User: A methionine near the C-terminus of my target, the growth inhibitor PemK from Alphaproteobacteria, marks the site for a 64-residue minibinder.

Target: MALPDPAPGLVIGYAYLWRDEALAGQEEGRKDRPCVIILSVENKNGRTVVTVAPITHSPPAHPESAVEIPPATKTRLGLDTARSWVVAADLNSFVWPGVDLRPIRRSETEYAYGLLPAALYREVRDKVLALARAGRAAMTARGE

Starting binder: GLTAKQKVEIVQRRFQEVNEKTKPALKKLLRKYVKEGIEKPGKYSKDEKKLLALSKLFLFDLAE

Backbone model:
């Protein structure tokens, strides 16, 4: 079984750690969730630093901090039918594949749901950048 | 020299404050930090991961 290439827009299974959990001293996420790869940077030694944003069923307190995933996209990727948002203000970074990579819901041997449509990915990325410009985006680095 | 944590704070602040006058100098700094991160031997500290990720992300945005 081969791991997927960690491309921008890829939705993976991940043991995501929220900023509030990290500040409280937790080193492990409370549950696995789908996460969108925002960026990946391969170094000269072939190691790749990946940045992900989490997908949640919790409606955002602030609409500018999240992007709702359309139902058609959820169906295409095999995500559940509950309303979901990509949270743009809370990010994790790690070295691929990392100890927190998790199998997706439908398969014990697959780690990715698939790619977001390009327009949806760009909307997420643009919100991450807008929040970073406003000083409202947080990034938590994960261990290896 | 500056620590990785200090470099992260600098790029975050300068990105928040960027304008057309400061943009060229910030792009140069981000290119430097991306290059340093890509060329780094060994493991990354937590702040080094953040620095590489943020620098690449901000540089990508400013390239437009």
């Amino acid at each position: 079984m081969a791991l997927p290439d960690p491309a921008p827009g890829l939705v993976i299974g991940y043991a995501y750690l929220w900023r509030d959990e990290a500040l409280a001293g937790q080193e492990e996420g409370r549950k696995d969730r789908p996460c969108v790869i925002i960026l990946s940077v391969e170094n000269k030694n072939g190691r790749t630093v990946v940045t992900v944003a989490p997908i949640t069923h919790s409606p955002p307190a602030h609409p500018e901090s999240a992007v709702e995933i359309p139902p058609a996209t959820k169906t295409r990727l095999g995500l559940d039918t509950a309303r979901s948002w990509v949270v743009a203000a809370d990010l994790n970074s790690f070295v691929w594949p990392g100890v927190d990579l998790r199998p997706i819901r439908r398969s014990e041997t697959e780690y990715a749901y698939g790619l977001l449509p390009a327009a949806l990915y760009r909307e997420v990325r643009d919100k991450v950048l807008a929040l970073a410009r406003a000083g409202r985006a947080a990034m938590t680095a994960r261990g290896e | 020299g500056l620590t990785a944590k200090q470099k992260v704070e600098i790029v975050q602040r300068r990105f928040q404050e960027v304008n057309e006058k400061t943009k060229p100098a910030l792009k140069k700094l981000l290119r430097k930090y991306v290059k340093e991160g890509i060329e780094k031997p060994g493991k990354y500290s937590k702040d080094e991961k953040k620095l590489l990720a943020l620098s690449k992300l901000f540089l990508f945005d400013l390239a437009e």

How do they meet?

Reply: Every structure and outcome here is computed, and none comes from a binding measurement. The binder's third helix lies across that methionine, Met139, and the target's Leu39, Val41, Val49 and Leu129. Its first helix meets target Ala132 and Arg133, while its second helix and the following loop reach target Asn43, Lys44 and Arg47.

User: Binder Leu57, in helix 3, rests against target Leu129. Would swapping the starting design for the Leu57→Phe candidate improve our hit?

Reply: No, a large setback is predicted. No reliable binding pose emerges, perhaps because the rigid ring is too bulky for the space leucine fills. The starting design remains the running best.

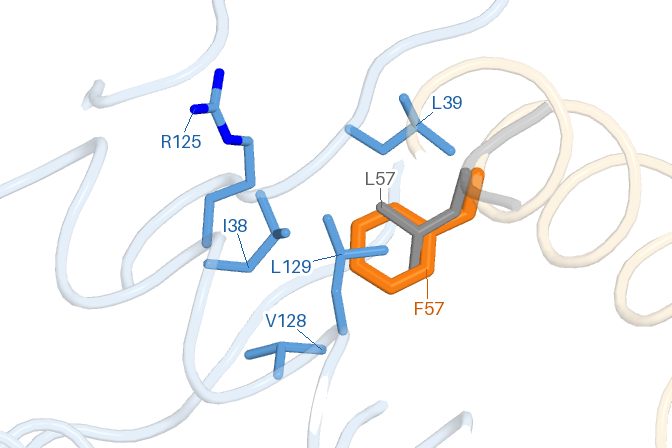
Leu57→Phe, with the old side chain gray, the new one orange, and target residues including Leu39, Val128 and Leu129 blue. Dashes in these pictures mark polar contacts in a single prediction; only those that persist from model to model count as bonds in the text.

User: Next door, binder Phe58 touches target Ala132. Does Phe58→Arg leave predicted affinity intact?

Reply: No, it drops sharply, and the binder cannot be placed with confidence. A charged, flexible arginine is probably a poor substitute for a ring covering a nonpolar spot.

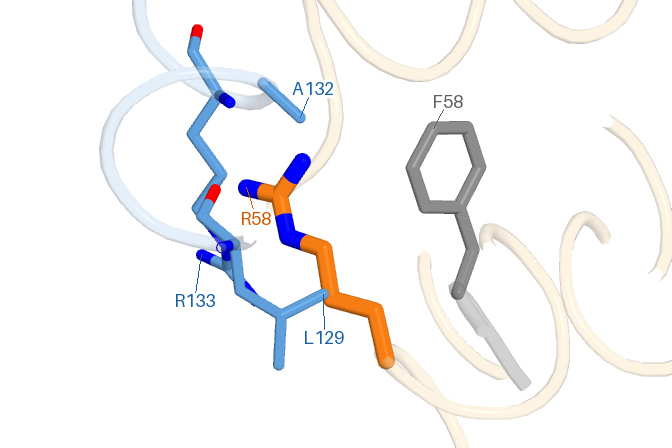
Phe58→Arg, overlaid on the earlier pose, beside target Leu129, Ala132 and Arg133.

User: Binder Lys49 lies against target Val49, Phe94 and Ala141 and hydrogen-bonds to the Arg142 backbone. Binder Lys56 touches target Leu39 and Val41, and binder Phe60 meets target Arg125. Does Lys49→Glu/Lys56→Phe/Phe60→Tyr make the binder stickier?

Reply: No, it is predicted to be far less sticky, with no dependable pose. Glutamate cannot donate lysine's hydrogen bond, which may matter, but any of these mutations could be responsible.

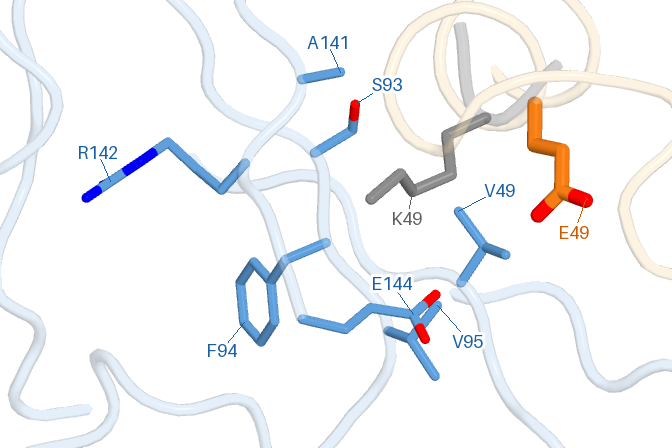
Lys49→Glu, overlaid on the earlier pose, near target Val49, Phe94, Ala141 and Arg142.

User: Binder Leu52, also in helix 3, sits on the target's strand residues Val41 and Val49. Does binding survive Leu52→Ala intact?

Reply: No, modelled binding weakens greatly and the pose becomes uncertain. Alanine's methyl group is probably too short to cover those valines, and burying such nonpolar surface is a major driver of protein association.

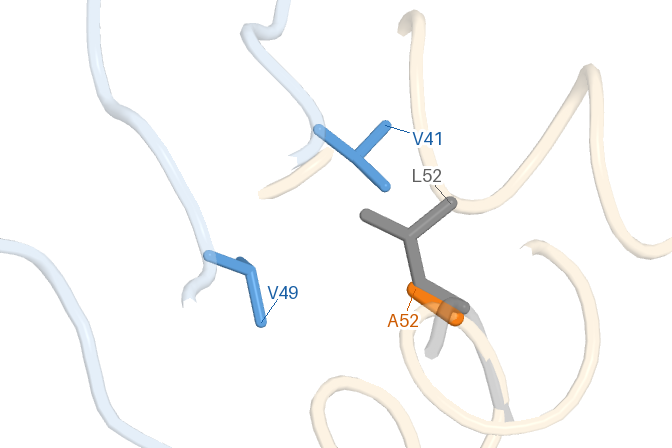
Leu52→Ala, overlaid on the earlier pose, with target Val41 and Val49.

User: In helix 2, binder Glu39 leans on target Lys44 and forms a salt bridge with it. Would the Glu39→His candidate improve on the running best?

Reply: No, it is a large computed setback, with no trustworthy pose. Histidine is mostly neutral and would give up the charge pairing, and its ring may also fit poorly against this target loop.

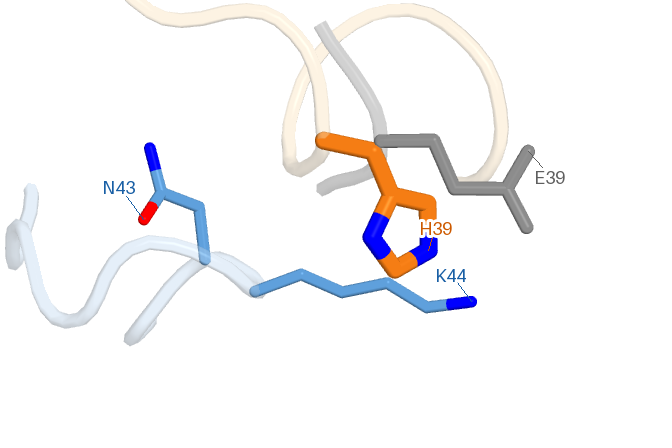
Glu39→His, overlaid on the earlier pose, beside target Asn43 and Lys44.

User: Back in helix 3, binder Phe60 contacts target Arg125. Does Phe60→Trp leave affinity intact?

Reply: No, predicted affinity falls steeply. The larger ring may be hard to accommodate, though without a reliable pose the cause stays open.

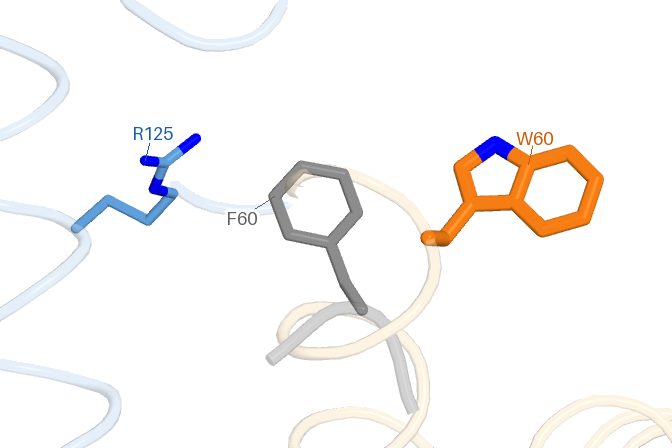
Phe60→Trp beside target Arg125.

User: Binder Ile38 touches target Val41 and Asn43 and shares a backbone hydrogen bond with Lys44. Binder Pro41 grazes target Asn45, while binder Asp61 touches target Leu129 and forms a salt bridge with Arg133. Does Ile38→Val/Pro41→Lys/Asp61→Glu make the binder stickier?

Reply: No, it is modelled as less sticky, and its placement is uncertain. A shorter side chain at 38, a looser loop without proline or a displaced charge at 61 could each contribute.

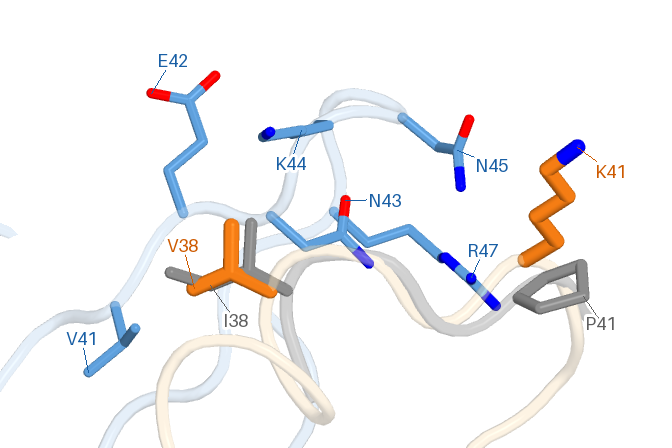
Ile38→Val/Pro41→Lys near target Val41, Asn43, Lys44 and Asn45.

User: Binder Lys27 and Ala63, in helices 2 and 3, make no lasting target contact, while Glu39 pairs with target Lys44. Does binding survive Lys27→Met/Glu39→Asn/Ala63→Glu intact?

Reply: Yes, and it is predicted to improve, so all three mutations enter the running best. Binder Asn39 still touches target Lys44, without the salt bridge, and Met27 and Glu63 stay off the interface. That bridge appears dispensable here, but the contacts do not explain the gain, and no single mutation can take the credit.

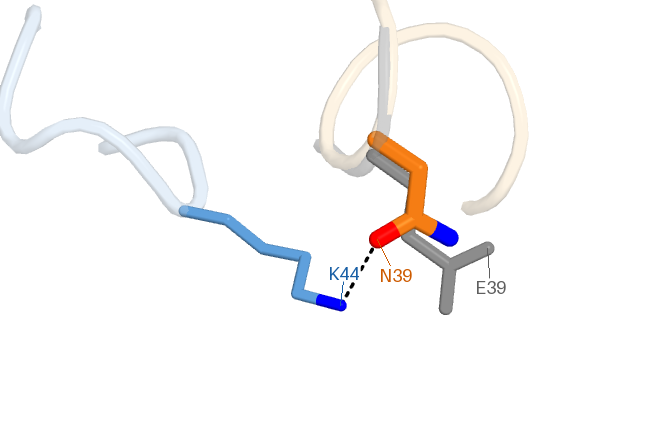
Glu39→Asn beside target Lys44.

User: In helix 1, binder Phe15 lies on target Ala132 and Arg133. Would swapping the running best for the Phe15→Tyr candidate improve our hit?

Reply: Yes, an improvement is predicted, and Tyr15 is carried forward. It touches the same target residues. Its hydroxyl may suit the polar surroundings of the arginine, although no new hydrogen bond appears to account for the gain.

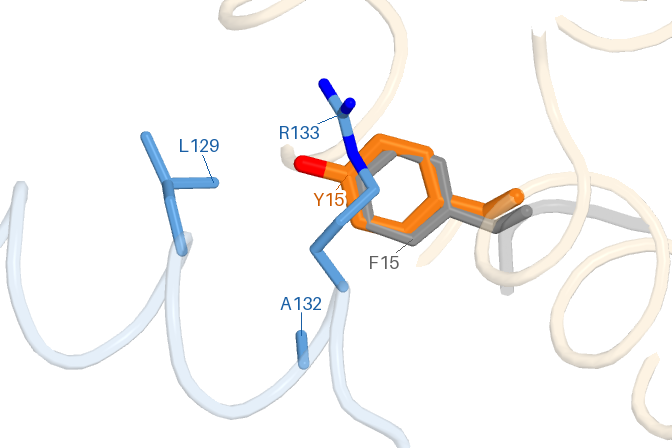
Phe15→Tyr with target Leu129, Ala132 and Arg133.

User: Binder Asn39 now rests against target Lys44. Does Asn39→His leave affinity intact?

Reply: No, computed affinity drops a long way. His39 still touches target Lys44, but binder Ile38 loses its contact with target Val41. Histidine fares badly in place of both glutamate and asparagine, which suggests that the trouble is its shape more than a missing charge.

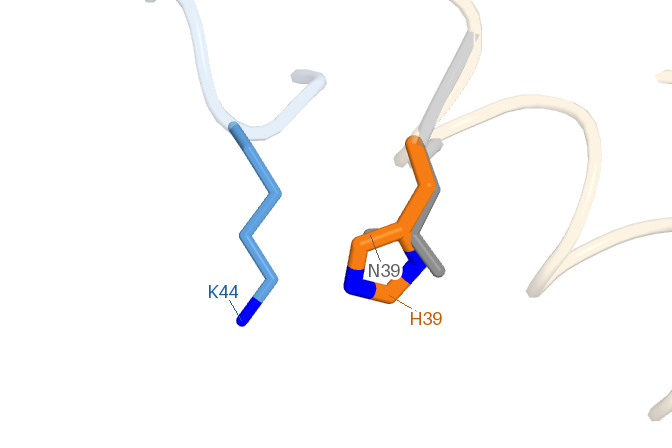
Asn39→His beside target Lys44.

User: Binder Ile38 meets target Val41, Asn43 and the Lys44 backbone. Binder Lys56 covers target Leu39 and Val41, and binder Asp61 meets target Leu129 and Arg133. Does Ile38→Pro/Lys56→Arg/Asp61→Lys make the binder stickier?

Reply: No, it is expected to be much less sticky, and no clear pose results. Proline lacks a backbone amide hydrogen, and lysine at 61 would put a positive charge near target Arg133. Both are plausible causes, but neither is isolated.

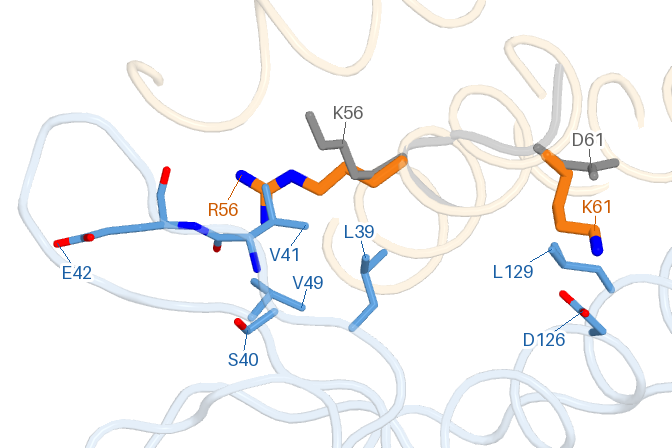
Lys56→Arg/Asp61→Lys, overlaid on the earlier pose, near target Leu39, Val41, Asp126 and Leu129.

User: Take binder Asp61 alone, with its contact to target Leu129 and salt bridge to Arg133. Does binding survive Asp61→Met intact?

Reply: No, predicted binding weakens severely, leaving the pose unresolved. Methionine could in principle lie against the leucine, but it cannot pair with arginine, so the acidic group probably matters in this design.

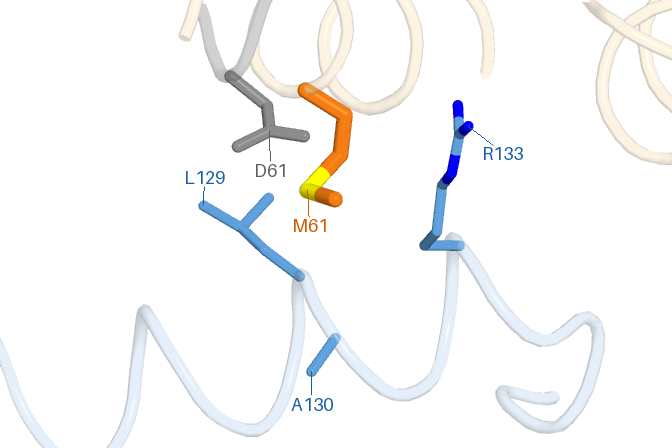
Asp61→Met with target Leu129, Ala130 and Arg133.

User: Binder Lys49 now touches target Val49, Phe94 and Val95 and hydrogen-bonds to the Arg142 backbone. Would the Lys49→Asp candidate improve on the running best?

Reply: No, the prediction is a major setback, with no convincing pose. Lysine offers a long hydrocarbon stem for nonpolar neighbours and a tip that donates hydrogen bonds. Short, acidic aspartate likely fills neither role.

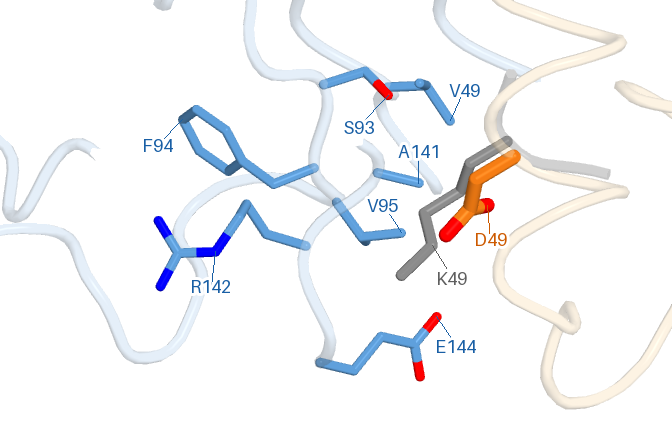
Lys49→Asp near target Val49, Phe94, Val95 and Arg142.

User: Binder Ile38 sits against target Val41 and Asn43, with its backbone bonded to that of Lys44. Does Ile38→Lys leave affinity intact?

Reply: Yes, predicted affinity is about the same, and the running best keeps Ile38. Lysine makes the same contacts, including the backbone hydrogen bond. Its stem can apparently stand in for isoleucine.

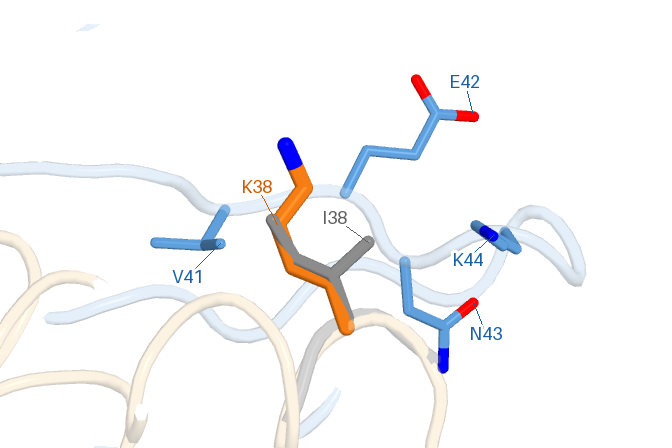
Ile38→Lys with target Val41, Glu42, Asn43 and Lys44.

User: Binder Leu54, in helix 3, touches target Met139. Does Leu54→Trp make the binder stickier?

Reply: Yes, it is predicted to be far stickier and becomes the running best. Trp54 keeps target Met139 and also reaches Leu91, Ala132 and Ala137. Elsewhere, binder Lys49 leaves target Val95, binder Leu57 leaves target Leu129, and binder Lys50 loses its hydrogen bond to the target's Met139 backbone. The broad indole ring seems to fill a nonpolar hollow between the target's helix and strands well enough to outweigh those losses.

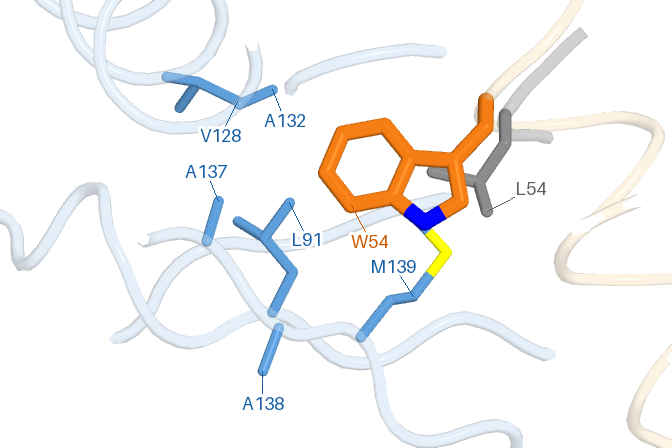
Leu54→Trp among target Leu91, Ala132, Ala137 and Met139.

User: With binder Trp54 spanning target Leu91, Ala132, Ala137 and Met139, does binding survive Trp54→Met intact?

Reply: No, modelled binding weakens greatly, so Trp54 stays. Methionine reaches only target Met139. The contacts that binder Lys49, Lys50 and Leu57 gave up return, but binder Gly42 loses its backbone hydrogen bond to target Arg47, and binder Leu57 leaves target Leu39. Like leucine, methionine appears too narrow to fill the hollow.

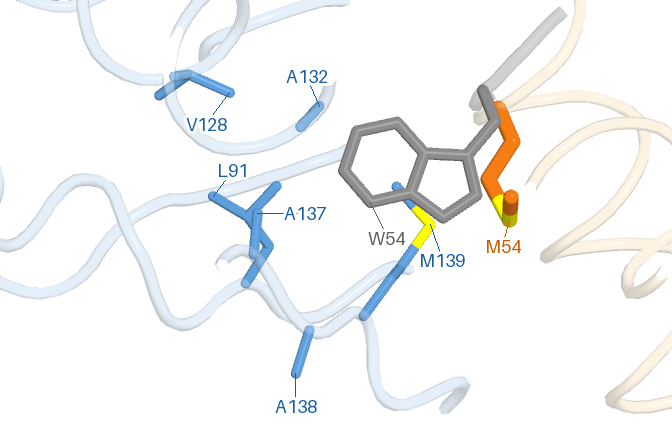
Trp54→Met among target Leu91, Ala132, Ala137 and Met139.

User: Binder loop residue Lys43 only brushes target Arg47 and Glu144. Binder Lys49 meets target Val49, Phe94, Ala141 and the Arg142 backbone, and binder Ala53 touches target Met139. Would swapping the running best for Lys43→Asp/Lys49→Trp/Ala53→Asp improve our hit?

Reply: No, a large setback is expected, with no well-defined pose. Tryptophan may crowd the space that lysine threads through, and aspartate at 53 may bury a charge against nonpolar surface. Their effects cannot be separated from each other or from the mutation at 43.

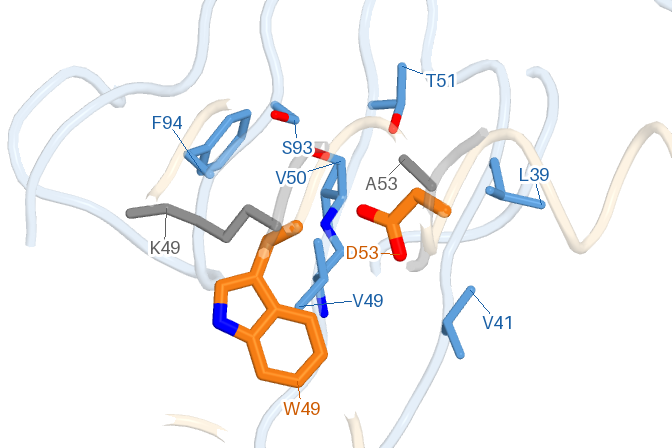
Lys49→Trp/Ala53→Asp, overlaid on the earlier pose, near target Leu39, Val49, Thr51 and Phe94.

User: Binder Ile38 still meets target Val41, Asn43 and the Lys44 backbone. Does Ile38→Met leave affinity intact?

Reply: Yes, computed affinity is essentially unchanged, so Ile38 stays. Methionine keeps those contacts and adds target Glu42, while binder Lys40 gains a backbone hydrogen bond to target Asn45. Extra contacts need not bring a net gain, and this position seems to accept several long side chains.

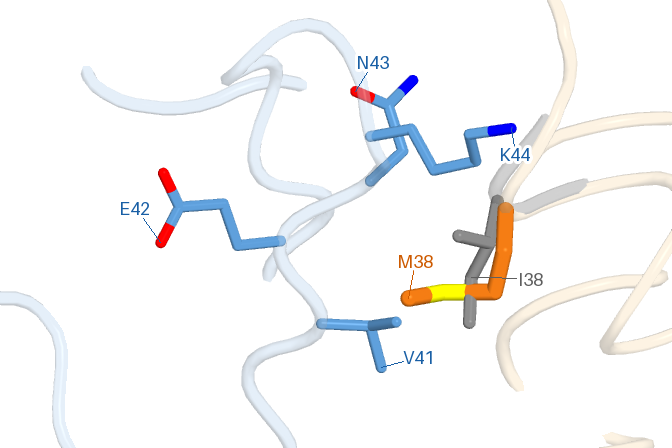
Ile38→Met with target Val41, Glu42, Asn43 and Lys44.

User: Which candidate ranks highest overall?

Reply: The one carrying Phe15→Tyr/Lys27→Met/Glu39→Asn/Leu54→Trp/Ala63→Glu. It is predicted to be far better than the start, and its interface is modelled with confidence.

Its sequence: GLTAKQKVEIVQRRYQEVNEKTKPALMKLLRKYVKEGINKPGKYSKDEKKLLAWSKLFLFDLEE

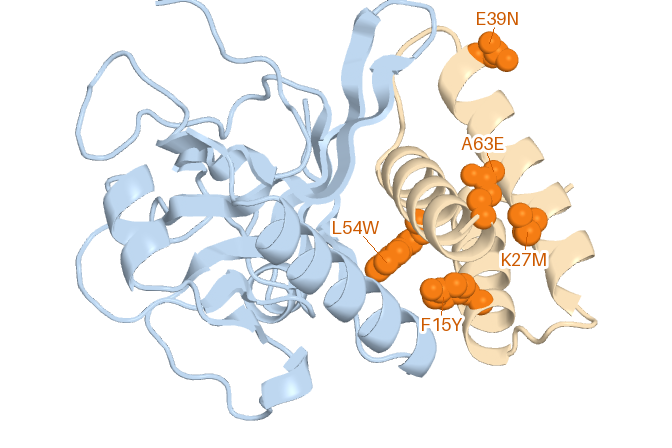
The whole final complex, with the target pale blue, the binder pale orange and side chains that differ from the start as orange spheres.

User: What does this target want from a binder?

Reply: The predictions favor a third helix that covers the target's nonpolar surface with side chains of well-matched size. That means tryptophan at binder position 54 against target Leu91, Ala132, Ala137 and Met139, leucine at 52 over target Val41 and Val49, leucine at 57 by target Leu39, and phenylalanine at 58 by target Leu129 and Ala132. Lysine at binder position 49 supplies both nonpolar contact and a hydrogen bond to the target's backbone.

Around that core, they favor tyrosine over phenylalanine at binder position 15 and aspartate over methionine at 61, although the final model lacks the salt bridge to target Arg133. Binder position 38 accepts isoleucine, lysine or methionine, each keeping the backbone bond to target Lys44. Binder Asn39 is supported only in company with Met27 and Glu63.

On the binder, the predictions argue against smaller side chains at 52 or 54, bulkier ones at 57 or 60, arginine at 58, aspartate at 49 and histidine at 39.